Q: The target is an archaeal protein adenylyltransferase, with this sequence: MSTLEDLDKSKIINLLKTNKDKLKKYYVKQIGIFGSFSRGESTSKSDIDLLIEFEDGKKDYDNYIEVIFFLEKILQRDVDVVTFEALSPYMKSKIIEETHFEKF

The starting minibinder is: SERAAFINKLISLTEEGREEGVKIQDIVDYAIELAKEQRKKSKDKEFIKKVQRQLEHMRNFLKSLSPEELKASQNLQIDKLLEMLRDLRNQ

The two are predicted to dock like this:
Amino acid sequence: MSTLEDLDKSKIINLLKTNKDKLKKYYVKQIGIFGSFSRGESTSKSDIDLLIEFEDGKKDYDNYIEVIFFLEKILQRDVDVVTFEALSPYMKSKIIEETHFEKF
Amino acid sequence: SERAAFINKLISLTEEGREEGVKIQDIVDYAIELAKEQRKKSKDKEFIKKVQRQLEHMRNFLKSLSPEELKASQNLQIDKLLEMLRDLRNQ
């Protein structure tokens, strides 16, 4: 049965855990969930805001884009990916405080 | 096809930008603007949305690079943009 269920933080976390081995193959060290999904304010139109950290020396465009394609596939929703290096110092503090991290 | 014509326009933009010494981040920004304009008039909005999304992912990746990394990898990132566009053309 096809459903238009609301995706929520708990479902995202479970999907990340279920796909841990594949995420490790893409060199993902951890993923943080922030933004509307972390605050419980998401809607059916909300993109998923994810903070991604790669293993040292493994961040390049090929790994970055492959992870995004994979995440959009398993989550069935557009994702907006940010890395720690792209955050301003002020935003980094605020975002990390609200972020749920899954480590691999 | 409409898809191929638009992608070829983006490829030409990118090749001209490299030849003129335009930085990859500026090439990607302009390509995103062209995708937004194309999306308004295209009959194939889902494809153009896909192109726009991939360009936006590349822009976000470029923002994750330090100024030194970005400067040092200009040609590499231009090559990656061309590779992405060629892959999209084949869809």
């Amino acid at each position: 049965m096809s459903t238009l269920e609301d995706l929520d933080k708990s479902k995202i976390i479970n999907l990340l855990k279920t796909n841990k081995d594949k995420l490790k193959k893409y060199y993902v060290k951890q993923i943080g969930i922030f933004g509307s999904f972390s605050r419980g304010e998401s809607t059916s139109k909300s993109d998923i805001d994810l903070l991604i950290e790669f293993e040292d020396g493994k961040k390049d465009y090929d790994n970055y884009i492959e992870v995004i394609f994979f995440l959009e596939k398993i989550l069935q929703r557009d994702v907006d990916v940010v890395t720690f290096e792209a955050l301003s110092p002020y935003m980094k503090s605020k975002i990390i405080e609200e972020t749920h991290f899954e480590k691999f | 096809s409409e898809r191929a014509a638009f992608i070829n326009k983006l490829i030409s933009l990118t090749e001209e930008g490299r030849e003129e010494g335009v930085k990859i981040q500026d090439i990607v920004d302009y390509a995103i603007e062209l995708a937004k304009e194309q999306r308004k008039k295209s009959k194939d909005k889902e494809f153009i949305k896909k192109v726009q999304r991939q360009l936006e992912h590349m822009r976000n990746f470029l923002k994750s690079l330090s100024p030194e990394e970005l400067k040092a990898s200009q040609n590499l990132q231009i090559d990656k943009l061309l590779e992405m566009l060629r892959d999209l053309r084949n869809q």

How does it sit on the target?

A: All structures and binding changes here are computed predictions, not laboratory measurements. The binder leans mainly on its third helix, where Gln54, His57, Met58 and Phe61 cover a helical target patch of Tyr61, Tyr64, Ile65, Ile68 and Phe69. At one end, binder Arg53 forms salt bridges with target Glu72 and Asp78; at the other, binder Ser64 meets target Lys59 and Thr83. From the fourth helix, binder Lys80 rests against target Tyr61 and pairs with Asp62.

Q: What does H57V+M58W do to binding?

A: It is predicted to impair binding severely. Binder His57 normally lies against target Ile65 and Ile68, and Met58 against target Tyr61, but this variant has no reliable placement. A short, branched valine may leave a gap, or the tryptophan may be too bulky; their effects cannot be separated.

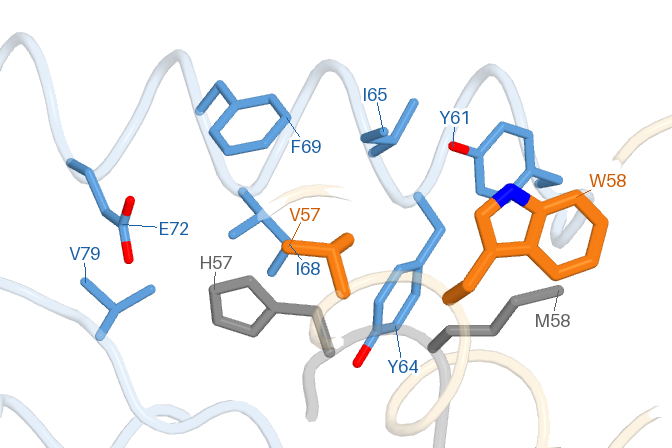
H57V+M58W near target Tyr61, Ile65 and Ile68, with old side chains gray, new ones orange and target residues blue. Dashes in these pictures mark polar contacts in a single prediction; some don't hold up in repeat predictions, and the text doesn't count them.

Q: What happens to affinity with S64D?

A: Predicted affinity falls sharply. Binder Ser64 hydrogen-bonds to target Lys59 and fits against Thr83, whereas aspartate leaves the docking uncertain. Despite the nearby lysine, a carboxylate may be costly to tuck in here, with target Glu85 also close.

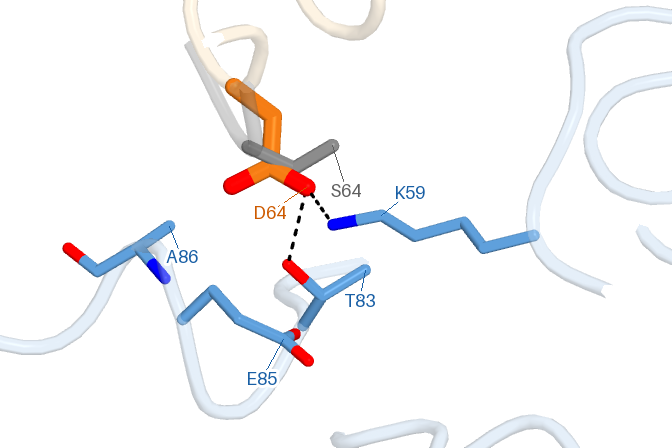
S64D with target Lys59, Thr83, Glu85 and Ala86.

Q: Would H57M be a step backward?

A: Yes, modelled binding worsens greatly. No dependable pose replaces the one with histidine against target Ile65 and Ile68. Methionine is hydrophobic enough for isoleucines, so the ring's shape or polarity probably matters.

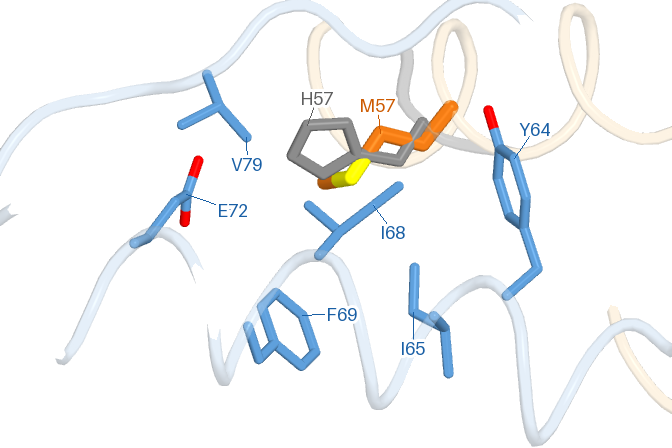
H57M with target Tyr64, Ile65, Ile68 and Phe69.

Q: Does E83P undermine what the running best does well?

A: No, it keeps pace in the predictions. Binder Glu83 sits near the like-charged target Asp62, while proline makes no lasting contact. Relief from repulsion may offset proline's strain on the fourth helix, or the position may matter little.

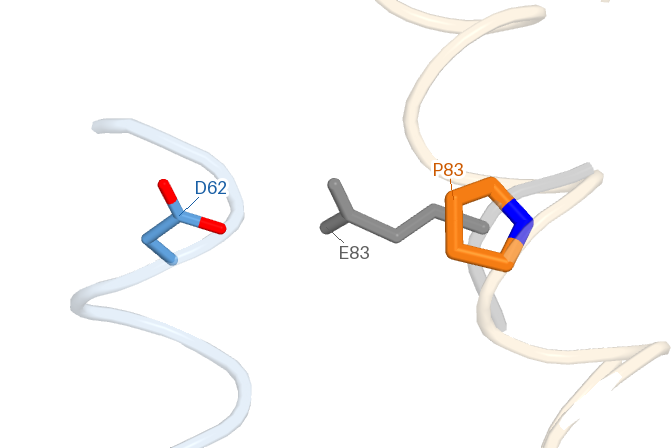
E83P with target Asp62.

Q: How does R53K affect binding?

A: Predicted binding is about unchanged. Arginine bridges target Glu72 and Asp78 and hydrogen-bonds to the Val79 backbone; lysine pairs with target Asp47 and Asp80 instead. This acidic cluster seems to accept either cation. The starting design remains the running best.

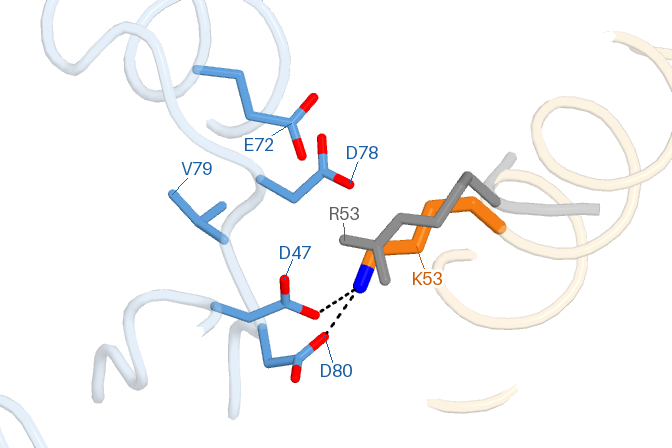
R53K with target Asp47, Glu72, Asp78, Val79 and Asp80.

Q: Where does affinity go with R53I+F61V?

A: Computed affinity drops steeply, and the binder finds no convincing position. Isoleucine cannot replace the salt bridges of binder Arg53, and valine offers much less surface than the ring that covers target Asp60, Tyr61 and Tyr64. Either loss could be responsible.

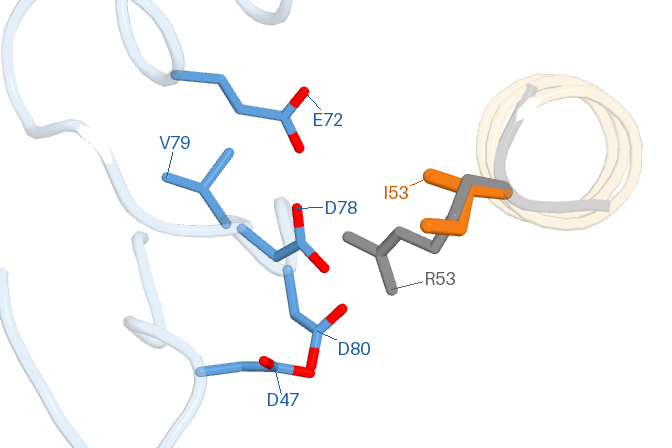
R53I laid onto the earlier design's pose, with target Asp47, Glu72, Asp78 and Asp80.

Q: Would I48L set the binder back?

A: No, the prediction is more like standing still. Neither residue keeps contact with the target from this part of the third helix, and the two are chemically similar.

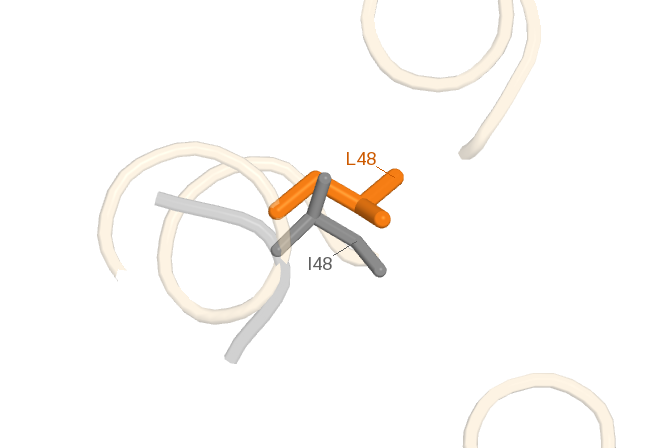
I48L, with no target residue close enough to draw.

Q: Does M58L undermine the running best?

A: Yes, it is expected to bind less well. Methionine lies against target Tyr61, and with leucine the pose becomes uncertain. A flexible, unbranched chain may follow that ring better than a branched one.

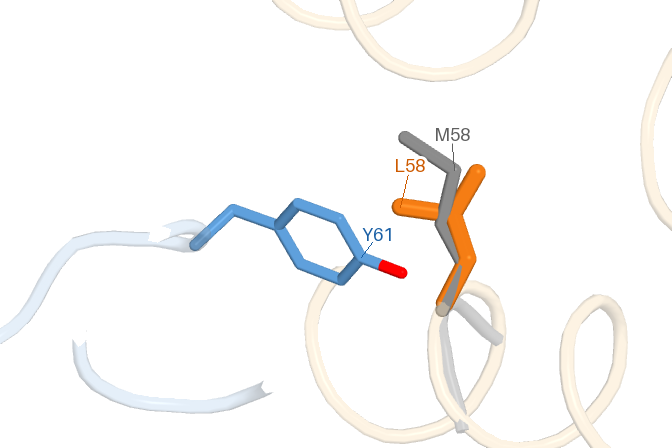
M58L with target Tyr61.

Q: Explain what Q54R does to binding.

A: It enhances predicted binding and is carried forward into the running best. Both glutamine and arginine rest on target Phe69, so the partner is the same. Arginine's longer chain and flat, positive head may suit an aromatic face better.

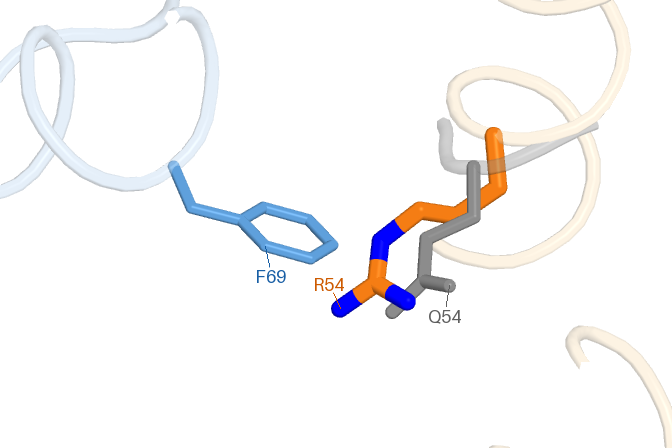
Q54R with target Phe69.

Q: What happens to affinity when S64Y is added?

A: Modelled affinity falls. Tyrosine keeps serine's contacts with target Lys59 and Thr83, including the backbone hydrogen bond, and also reaches target Phe54. Binder Glu69 gains a salt bridge to target Lys59 too. These contacts do not explain the decline, though crowding is possible.

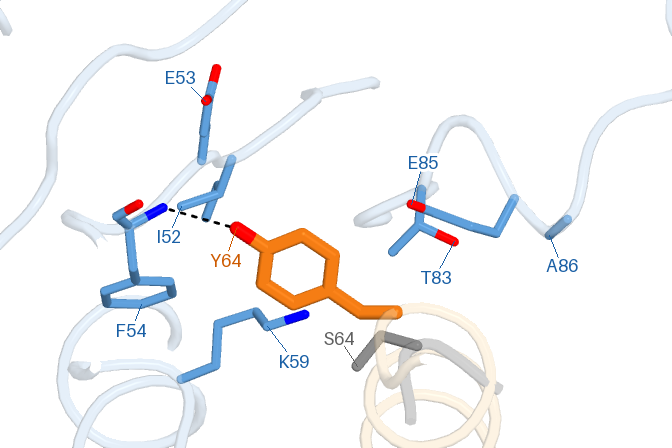
S64Y with target Phe54, Lys59 and Thr83.

Q: Would R54L+S64R be a step backward?

A: Yes, a large one in the predictions, with no trustworthy pose. The variant replaces both the arginine on target Phe69 and the serine beside target Lys59 and Thr83. Bulk and positive charge next to that lysine could hurt, but neither mutation is isolated.

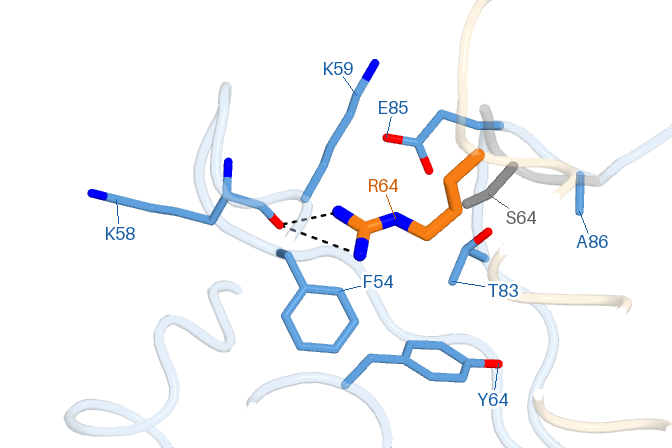
S64R with target Phe54, Lys58, Lys59 and Thr83.

Q: Does R54A+N60G undermine the running best?

A: Yes, computed binding weakens. Alanine loses the contact with target Phe69. Binder Asn60 only grazes target Tyr64 and Val81, and glycine grazes just Tyr64, while binder Phe61 gains a backbone hydrogen bond to that tyrosine. Lost packing is a plausible cause, but glycine may also loosen the helix.

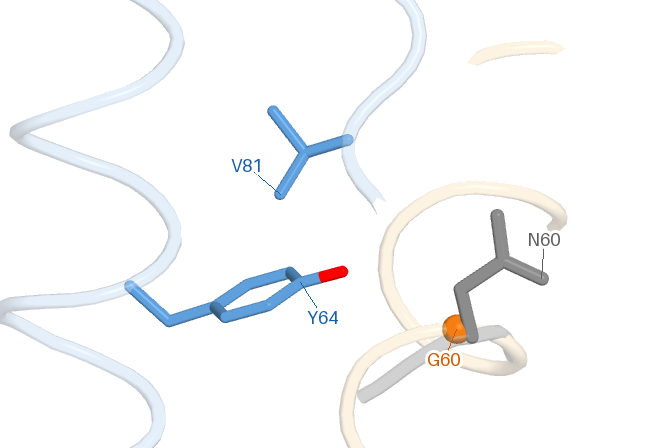
N60G with target Tyr64 and Val81.

Q: What does F61K do to binding?

A: It is predicted to impair binding badly. Phenylalanine nestles against target Asp60, Tyr61 and Tyr64, whereas the lysine variant cannot be placed with confidence. The two tyrosines probably favor a broad, nonpolar ring over a charged chain.

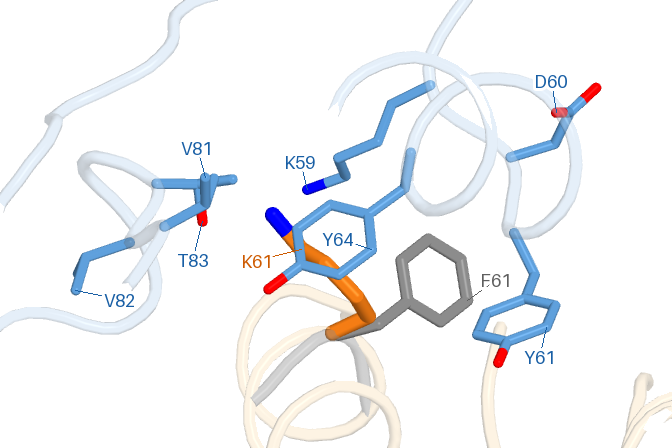
F61K laid onto the earlier design's pose, with target Asp60, Tyr61 and Tyr64.

Q: How does affinity respond to R53K+R89K?

A: Expected affinity holds steady, and neither mutation is kept. Binder Lys53 again trades target Glu72 and Asp78 for Asp47 and Asp80. Binder position 89 has no persistent target contact with either side chain.

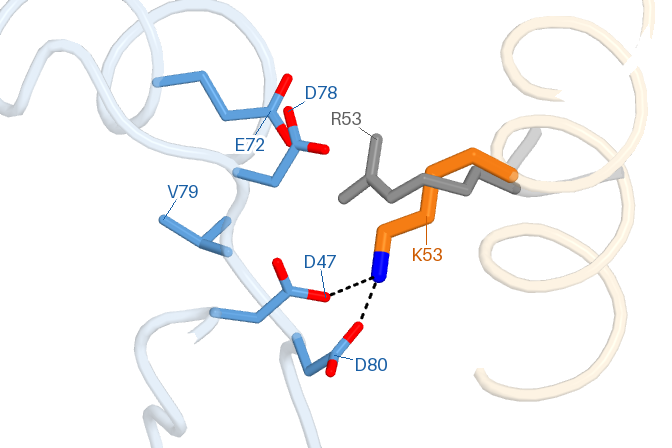
R53K with target Asp47, Glu72, Asp78 and Asp80.

Q: Would K9Y+K23P set the binder back?

A: No, it is a predicted step forward, and both mutations join Q54R in the running best. Neither position engages the target before or after, so contacts do not explain the gain. Tyrosine in the first helix or proline in a loop might steady the binder's fold, but neither can be credited alone.

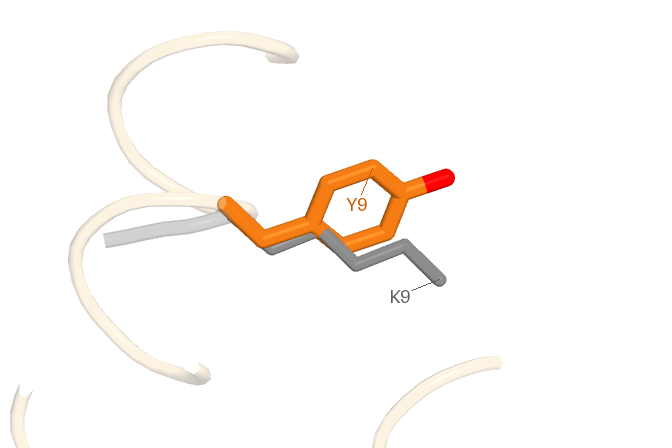
K9Y, with no target residue close enough to draw.

Q: Does R54V undermine that design?

A: Yes, modelled binding declines. Valine still touches target Phe69, as arginine does, so contact alone seems insufficient. It lacks arginine's reach and charge, and its branching is less suited to a helix.

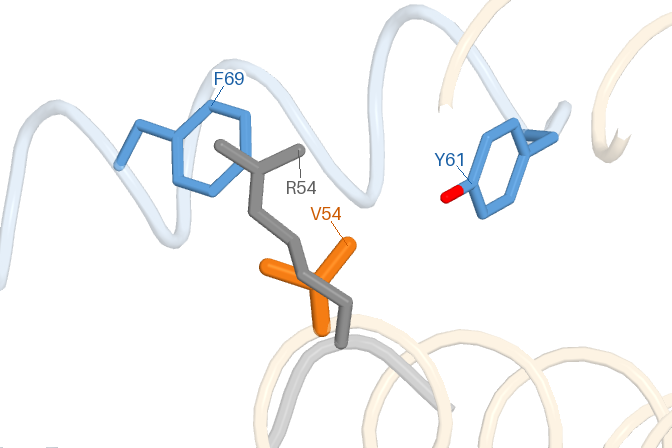
R54V with target Tyr61 and Phe69.

Q: Explain what I48M does to binding.

A: It leaves predicted binding about the same and is not kept. Like isoleucine and leucine, methionine has no regular target partner here, suggesting that several hydrophobic side chains serve equally well.

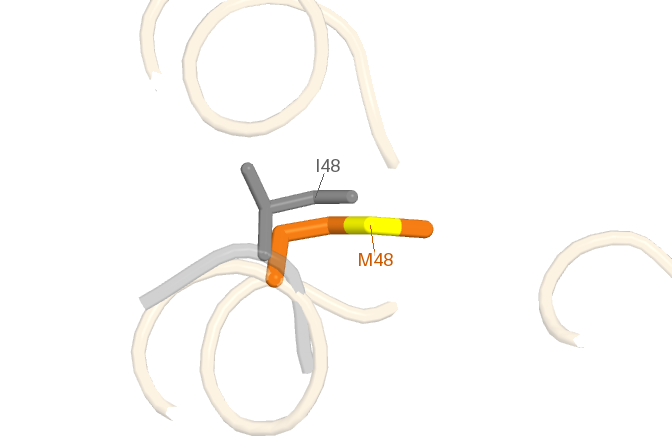
I48M, with no target residue close enough to draw.

Q: What happens to affinity with M84A?

A: Predicted affinity rises, and the mutation enters the running best. Methionine and alanine both only brush target Tyr61, but binder Arg54 now also lies against target Ile65. A smaller side chain on the fourth helix may let the binder settle more snugly.

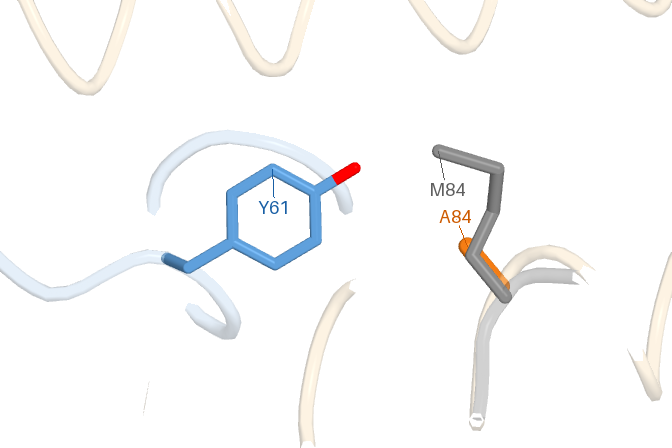
M84A with target Tyr61.

Q: Which design is best overall?

A: The one carrying K9Y+K23P+Q54R+M84A, which ranks far above the start and has a confidently predicted interface. Its sequence is: SERAAFINYLISLTEEGREEGVPIQDIVDYAIELAKEQRKKSKDKEFIKKVQRRLEHMRNFLKSLSPEELKASQNLQIDKLLEALRDLRNQ

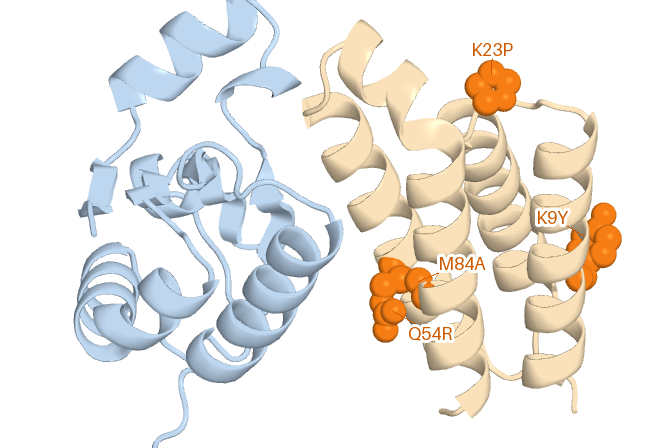
The whole final complex, with the target pale blue, the binder pale orange and side chains that differ from the start as orange spheres.

Q: What does this target want from a binder?

A: The predictions favor a helix fitted closely to the target's aromatic and aliphatic patch. At its center, they prefer binder His57 on target Ile65 and Ile68, a flexible Met58 on target Tyr61, and an aromatic Phe61 against target Tyr61 and Tyr64.

Around that center, they favor arginine or lysine at binder position 53 for the acidic cluster, arginine at 54 for target Phe69, and a small serine at 64 beside target Lys59. Binder Lys80 retains its salt bridge to target Asp62, though no variant tests it. Alanine is preferred to methionine at binder position 84, and binder Tyr9 and Pro23 are favored as a pair, away from the interface.

The predictions argue against charge or bulk at binder position 64, lysine at 61, short side chains at 54, and treating hydrophobic residues as interchangeable at 57 and 58. Fit appears to matter more than simply adding contacts.